Tuning a minibinder against a PadR transcription regulator

The starting design was a three-helix minibinder of 91 residues, set against a mostly helical surface of a bacterial target, the transcription regulator PadR N-terminal domain-containing protein. All structures and outcomes here were computed, not measured in an experiment.

Target sequence: MNKEMLKGTIDLLILSVLKEEDNYGYQISKNITDKSDETFEIQEATLYLALKRLEKQGCIEAYWGEKTHGGKRKYYHIMDQGIKQLDGMKRDFQSLSEVVQRFM

Starting binder: SMTLEEKKRELRRLARKAKRIAKRYEKAGRLSPEDRAEFQEVARRALEIYADAKDEEDAWLLATPVLNRFVMVMEDDNAKLKEEEEEEEEQ

Structure prediction before any mutation:
Amino acid sequence: MNKEMLKGTIDLLILSVLKEEDNYGYQISKNITDKSDETFEIQEATLYLALKRLEKQGCIEAYWGEKTHGGKRKYYHIMDQGIKQLDGMKRDFQSLSEVVQRFM
Amino acid sequence: SMTLEEKKRELRRLARKAKRIAKRYEKAGRLSPEDRAEFQEVARRALEIYADAKDEEDAWLLATPVLNRFVMVMEDDNAKLKEEEEEEEEQ
């Protein structure tokens, strides 16, 4: 039932990381884990599905970094639409409070 | 009142409690009355910190997983109670 809330939480965390700095998949996952003090971890497959969803929505844009000995890395950049979505999700957090109250 | 670091510390404590309660629920299939009450208190505390941290992104990000976990478990447990009540009424 609350899979949509989980997807929203993952999107929120990714956009928050990218708002600070462009980043690549592994490092995004690591930053989320570090920011939550390891209380919230995202599986690799789930992360890449979320990144694809955010790309399709126009919230982020992918680009290839410069070639290195380990090959190129796919970086993500938050777009204006992504910033608007992040701000909107913060503003809409009052509905999470209403949902929580139903179970008190 | 609470500094950002105090909010983050308390939210991490609440997240650990939420994780433990969710694990017990996963194994037992039901919330004990004690765990239900504790989970509700965890959610109340997280919601209070969230309300005070509206513009503080770090605290908000820490509170969200706690509240989502609470809703997921409570909704699932409540659905089981409703199914039990419907079965008893049909007899």

The binder's helix 3 did most of the touching, running from W60 beside the target's L12 and F93 to F70 and M74 against the target's F103. Helix 2 lay along target residues F93 to M104, while helix 1 reached the target loop carrying D37 and T39.

The first mutant was R12→K, at the helix 1 arginine resting against target D37. The prediction was that it left binding about unchanged. Lysine kept both the contact and the positive charge, which probably made the two interchangeable. The starting design remained the current lead.

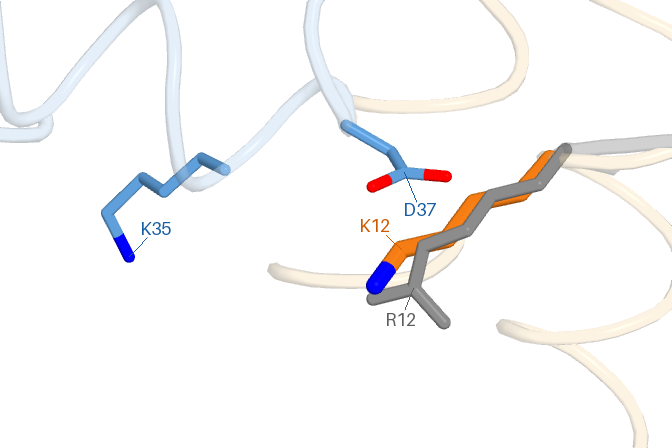
R12→K near target K35 and D37, with the old side chain gray, the new one orange and target residues blue. Throughout, dashed lines are the polar contacts of just the one model drawn; the text follows the consensus of the predictions, so the two can differ.

R44→F replaced a helix 2 arginine lying against target M104. With this substitution, predicted binding went down. The binder could not be placed reliably, so there were no new contacts to explain why.

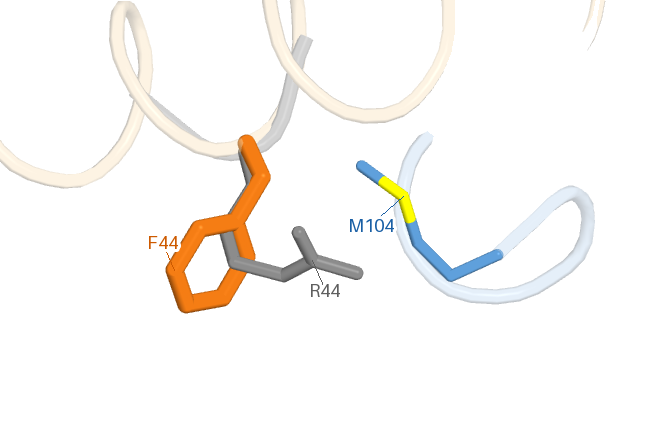
R44→F beside target M104.

L47→Y changed a helix 2 leucine that touched target S97 and V100. It rendered the binder less potent in the prediction. The bound arrangement was again uncertain, though a rigid, bulky ring may simply have fitted poorly here.

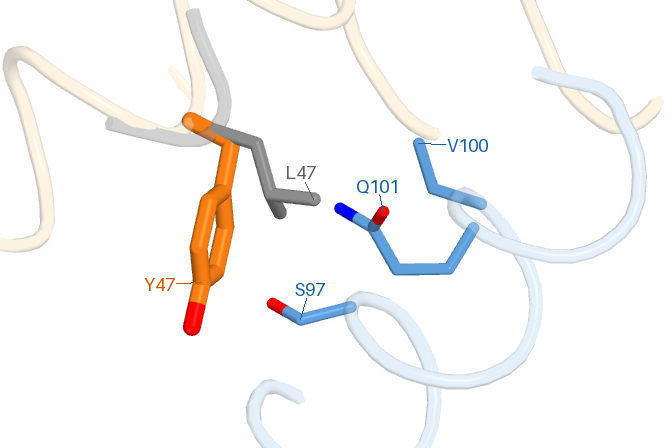
L47→Y with target S97, V100 and Q101.

K54→A shortened a loop lysine with no lasting hold on the target. The computed call was no real difference. Alanine made no regular contact either, suggesting that this side chain mattered little.

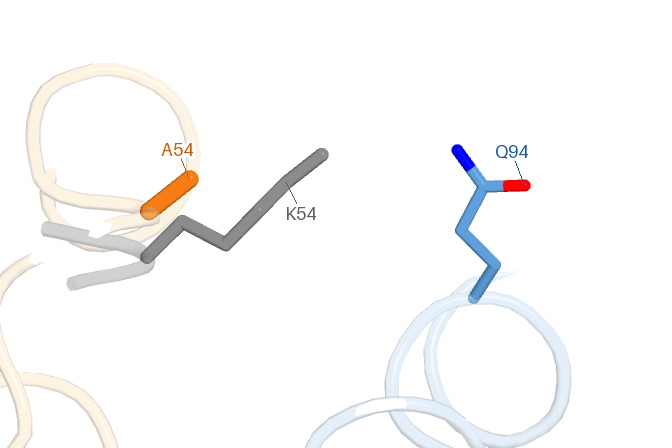
K54→A near target Q94.

P65→I replaced a helix 3 proline that only grazed target F40. It was predicted to strengthen binding, and the mutant became the current lead. Isoleucine settled against target S36 and F40, although binder M72 lost touch with target N2. The larger hydrophobic side chain probably filled space better, and removing proline may also have steadied the helix.

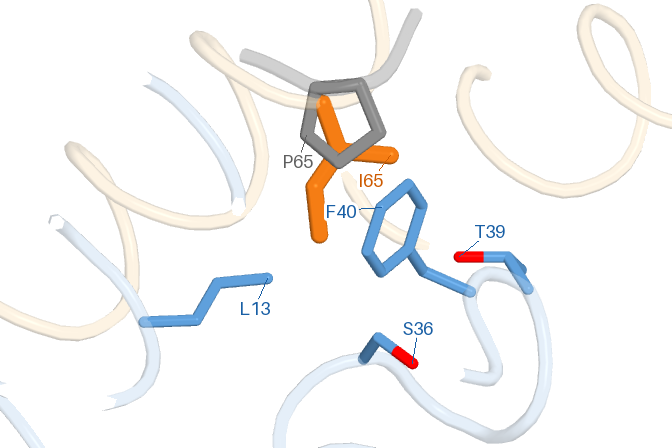
P65→I among target L13, S36, T39 and F40.

R12→K/E75→R changed the arginine beside target D37 and a helix 3 glutamate against target F103. Predicted binding went up, and both substitutions joined the current lead. Each new residue kept its predecessor's partner. Since R12→K alone had been neutral, R75 was the likelier contributor, perhaps because arginine's flat, charged end suits an aromatic ring.

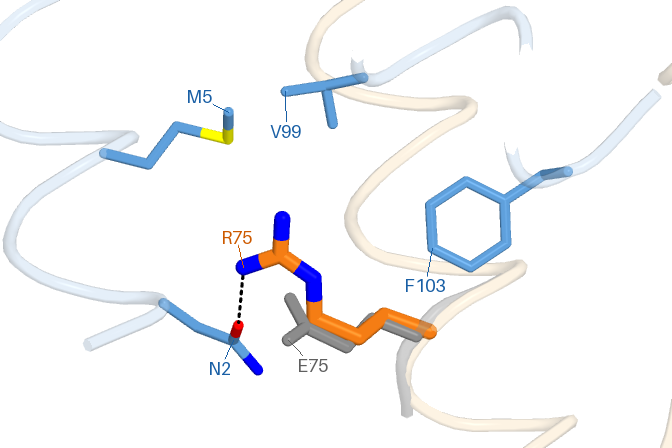
E75→R with target N2, M5, V99 and F103.

L47→K/L61→Y replaced two leucines, the first now touching target F93, S97 and V100, the second, on helix 3, touching target L13, K35 and S36. The pair made the modelled binder more potent and was carried into the current lead. K47 lay against target V100 and hydrogen-bonded to Q101. Y61 kept the leucine's partners, added target S16 and hydrogen-bonded to the backbone of I32. Both combined packing with a polar tip, so either could have helped.

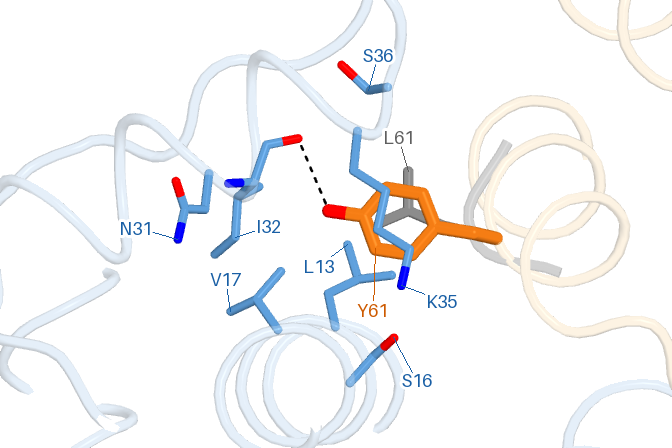
L61→Y among target L13, S16, I32, K35 and S36.

Y50→F/A51→K altered a helix 2 tyrosine against target F93 and its neighbor, which had no regular partner. The predicted verdict was worse. F50 still met F93 and K51 found no partner, but binder W60 and A63 both lost that target ring. Looser packing there may explain the drop, though neither substitution could be singled out.

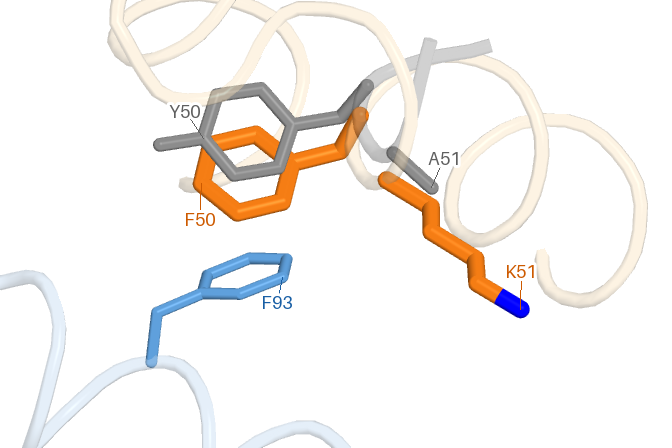
Y50→F/A51→K beside target F93.

Y50→F/Y61→L changed the tyrosine at target F93 and the one bonded to target I32. Binding was predicted to weaken greatly. F50 stayed on F93, while binder W60 and A63 came off it. L61 held only target L13 and K35, without the hydrogen bond, so two patches probably suffered at once.

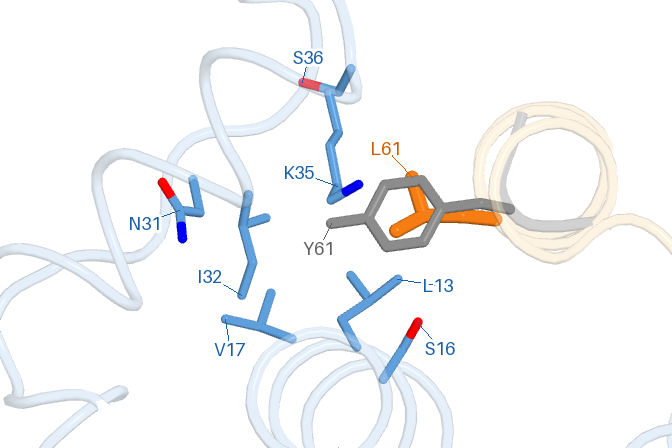
Y61→L among target L13, S16, I32, K35 and S36.

N68→V replaced a helix 3 asparagine that hydrogen-bonded to target T9 and touched L96. With valine there, computed binding fell. It met target M5 and L96, but the T9 bond was gone and binder W60 lost target F93. Hydrophobic contact apparently did not make up for the polar interaction.

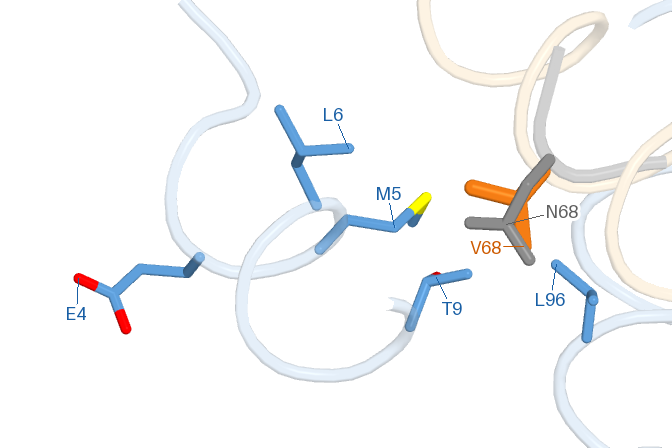
N68→V with target M5, T9 and L96.

W60→K replaced the helix 3 tryptophan that nestled among target L12, L13, M89 and F93 and hydrogen-bonded to the backbone of M89. It left the binder far less potent in the prediction. No dependable bound structure emerged, but a slender, charged lysine seemed a poor substitute for a broad ring in such hydrophobic surroundings.

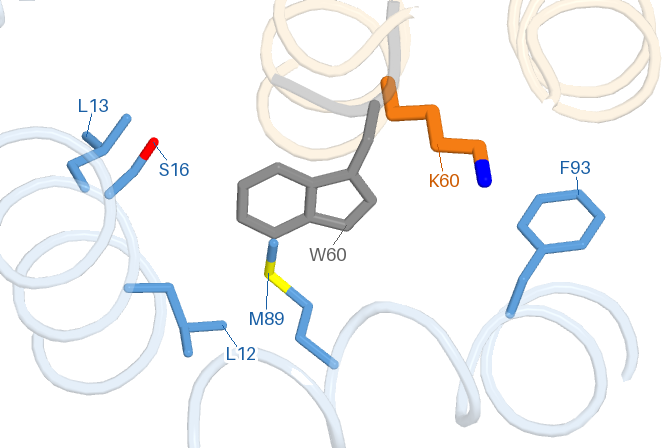
W60→K among target L12, L13, S16, M89 and F93.

A51→K/N68→V changed the unengaged helix 2 alanine and the asparagine bonded to target T9. The computed call was far worse. V68 touched target M5, T9 and L96 without a hydrogen bond, and binder W60 and A63 lost target F93. The drop exceeded that of N68→V alone, suggesting that K51 carried a cost despite making no lasting contact.

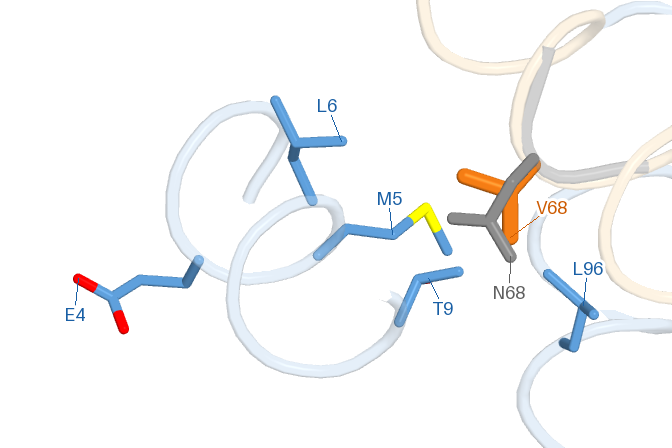
N68→V, from A51→K/N68→V, near target M5, T9 and L96.

Y61→L/E83→A replaced the tyrosine bonded to target I32 and a helix 3 glutamate outside the interface. The expected effect was weaker binding. L61 retained target L13, K35 and S36 but lost S16 and the backbone bond, while A83 stayed unengaged. Binder E57 also came near the like-charged target E20. Losing tyrosine was the more plausible cause, though it was not isolated.

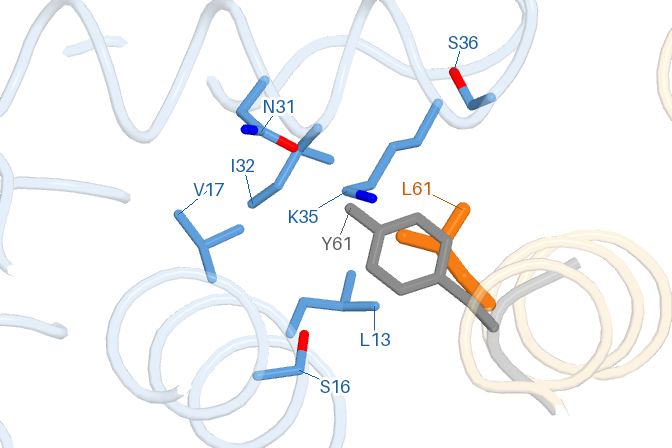
Y61→L, from Y61→L/E83→A, near target L13, S16, I32, K35 and S36.

K19→M/Y61→I changed that tyrosine again, along with a helix 1 lysine that touched target T39 and hydrogen-bonded to the backbone of E38. Predicted binding went down. M19 kept only T39, and I61 touched only target L12. Binder I65 also lost target F40. A new bond from binder R16 to the backbone of target D37 apparently could not offset these losses.

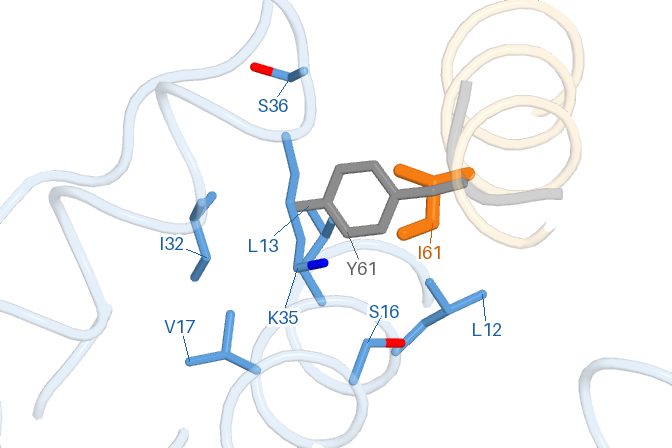
Y61→I among target L12, L13, S16, I32, K35 and S36.

Y50→F/N68→V removed the hydroxyl beside target F93 and the amide bonded to target T9. Together they rendered the modelled binder far less potent. F50 kept F93 and V68 touched target M5 and T9, but binder W60 and A63 lost F93. Because N68→V alone had cost less, the Y50 hydroxyl seemed to matter, although no hydrogen bond to the target explained why.

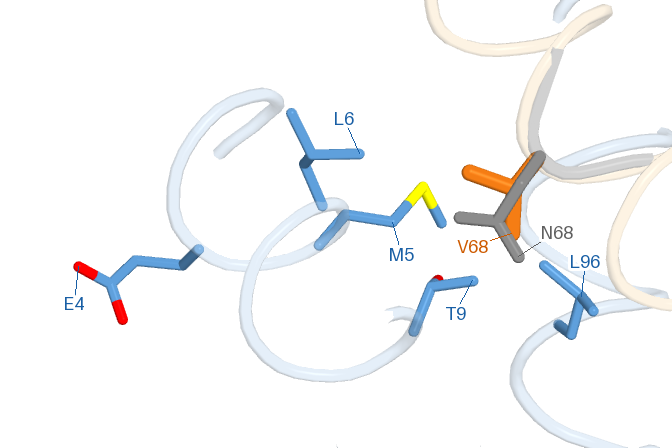
N68→V, from Y50→F/N68→V, beside target M5, T9 and L96.

K47→L/E48→A changed the helix 2 lysine that met target V100 and Q101, plus a neighbor with no regular partner. The predicted verdict was worse. L47 touched target F93, S97 and V100 but could not bond to Q101, and A48 remained unengaged. Binder A51 gained target F93 while W60, A63 and L67 lost it. The missing bond and shifted packing may both have contributed.

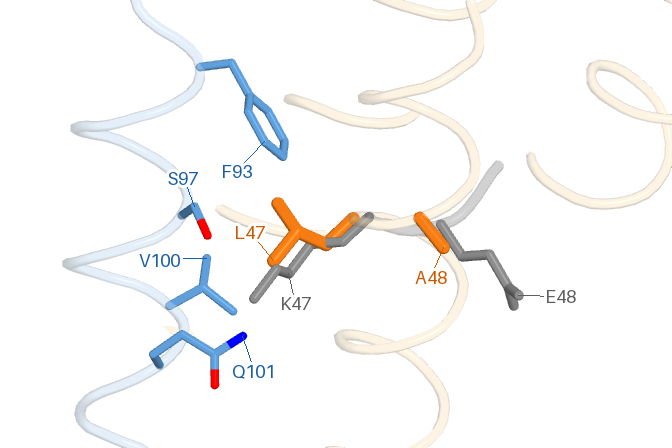
K47→L/E48→A with target F93, S97, V100 and Q101.

K19→E/Y61→H replaced the residues bonded to the target backbone at E38 and I32. Binding was predicted to weaken sharply. E19 touched target T39 and H61 touched target L13, I32 and K35, but both bonds disappeared, as did the hold of binder W60 and A63 on target F93. A negative charge near the target's acidic loop probably added to the cost.

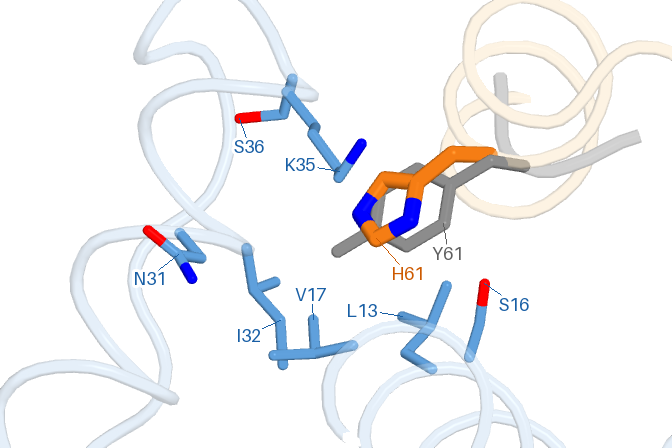
Y61→H among target L13, S16, I32, K35 and S36.

A22→R/Y50→L changed an unengaged helix 1 alanine and the tyrosine against target F93. With both in place, computed binding fell steeply. R22 formed a salt bridge with target E4 and L50 still met F93, though binder A63 no longer did. Leucine may have been a poor stand-in for the ring, but the contacts did not explain so large a drop.

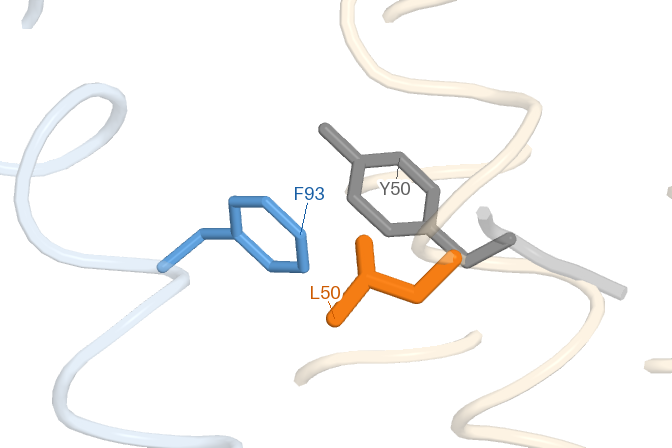
Y50→L beside target F93.

E57→Q/Y61→F changed the tyrosine bonded to target I32 and a helix 3 glutamate that touched target M89, hydrogen-bonded to S16 and formed a salt bridge with the target's K19. The modelled binder came out about equally potent, and the current lead stayed. Q57 bonded to the backbone of target S16, and F61 lay against target L13, I32, K35 and S36. This suggested that the six-membered ring mattered more than its hydroxyl, unless Q57 compensated. Binder N68 also lost target T9, so that bond alone may not explain valine's earlier cost.

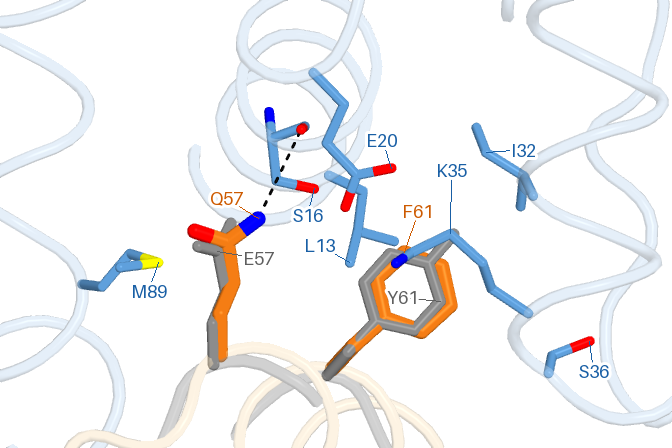
E57→Q/Y61→F with target L13, S16, E20, I32, K35, S36 and M89.

The best design overall carried R12→K/L47→K/L61→Y/P65→I/E75→R. It was predicted to bind far better than the start, with a confidently modelled interface.

Final binder: SMTLEEKKRELKRLARKAKRIAKRYEKAGRLSPEDRAEFQEVARRAKEIYADAKDEEDAWYLATIVLNRFVMVMRDDNAKLKEEEEEEEEQ

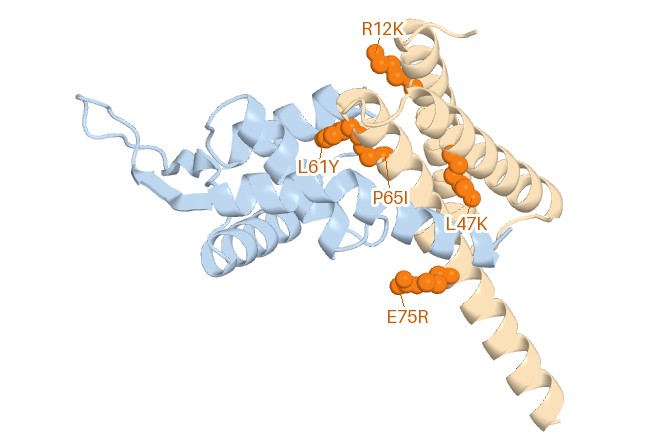
The final complex, with the target pale blue, the binder pale orange and side chains changed from the start as orange spheres.

Against this target, the predictions favored a largely hydrophobic helix 3: tryptophan at binder position 60 for the patch around target M89 and F93, tyrosine or perhaps phenylalanine at 61, and isoleucine over proline at 65. Binder L67, F70, V71 and M74 covered the target's L96 to M104 region but were never varied. Around this core, the favored binder had tyrosine at 50, asparagine at 68 and, on evidence from paired substitutions, lysines at 19 and 47 and arginine at 75.

The predictions argued against phenylalanine at binder position 44, tyrosine at 47, lysine at 60 and probably 51, and valine at 68. Mutants that traded Y61 for leucine, isoleucine or histidine also lost ground. Many weaker mutants pulled binder W60 and A63 off target F93, so the predictions favored keeping the packing around that ring intact.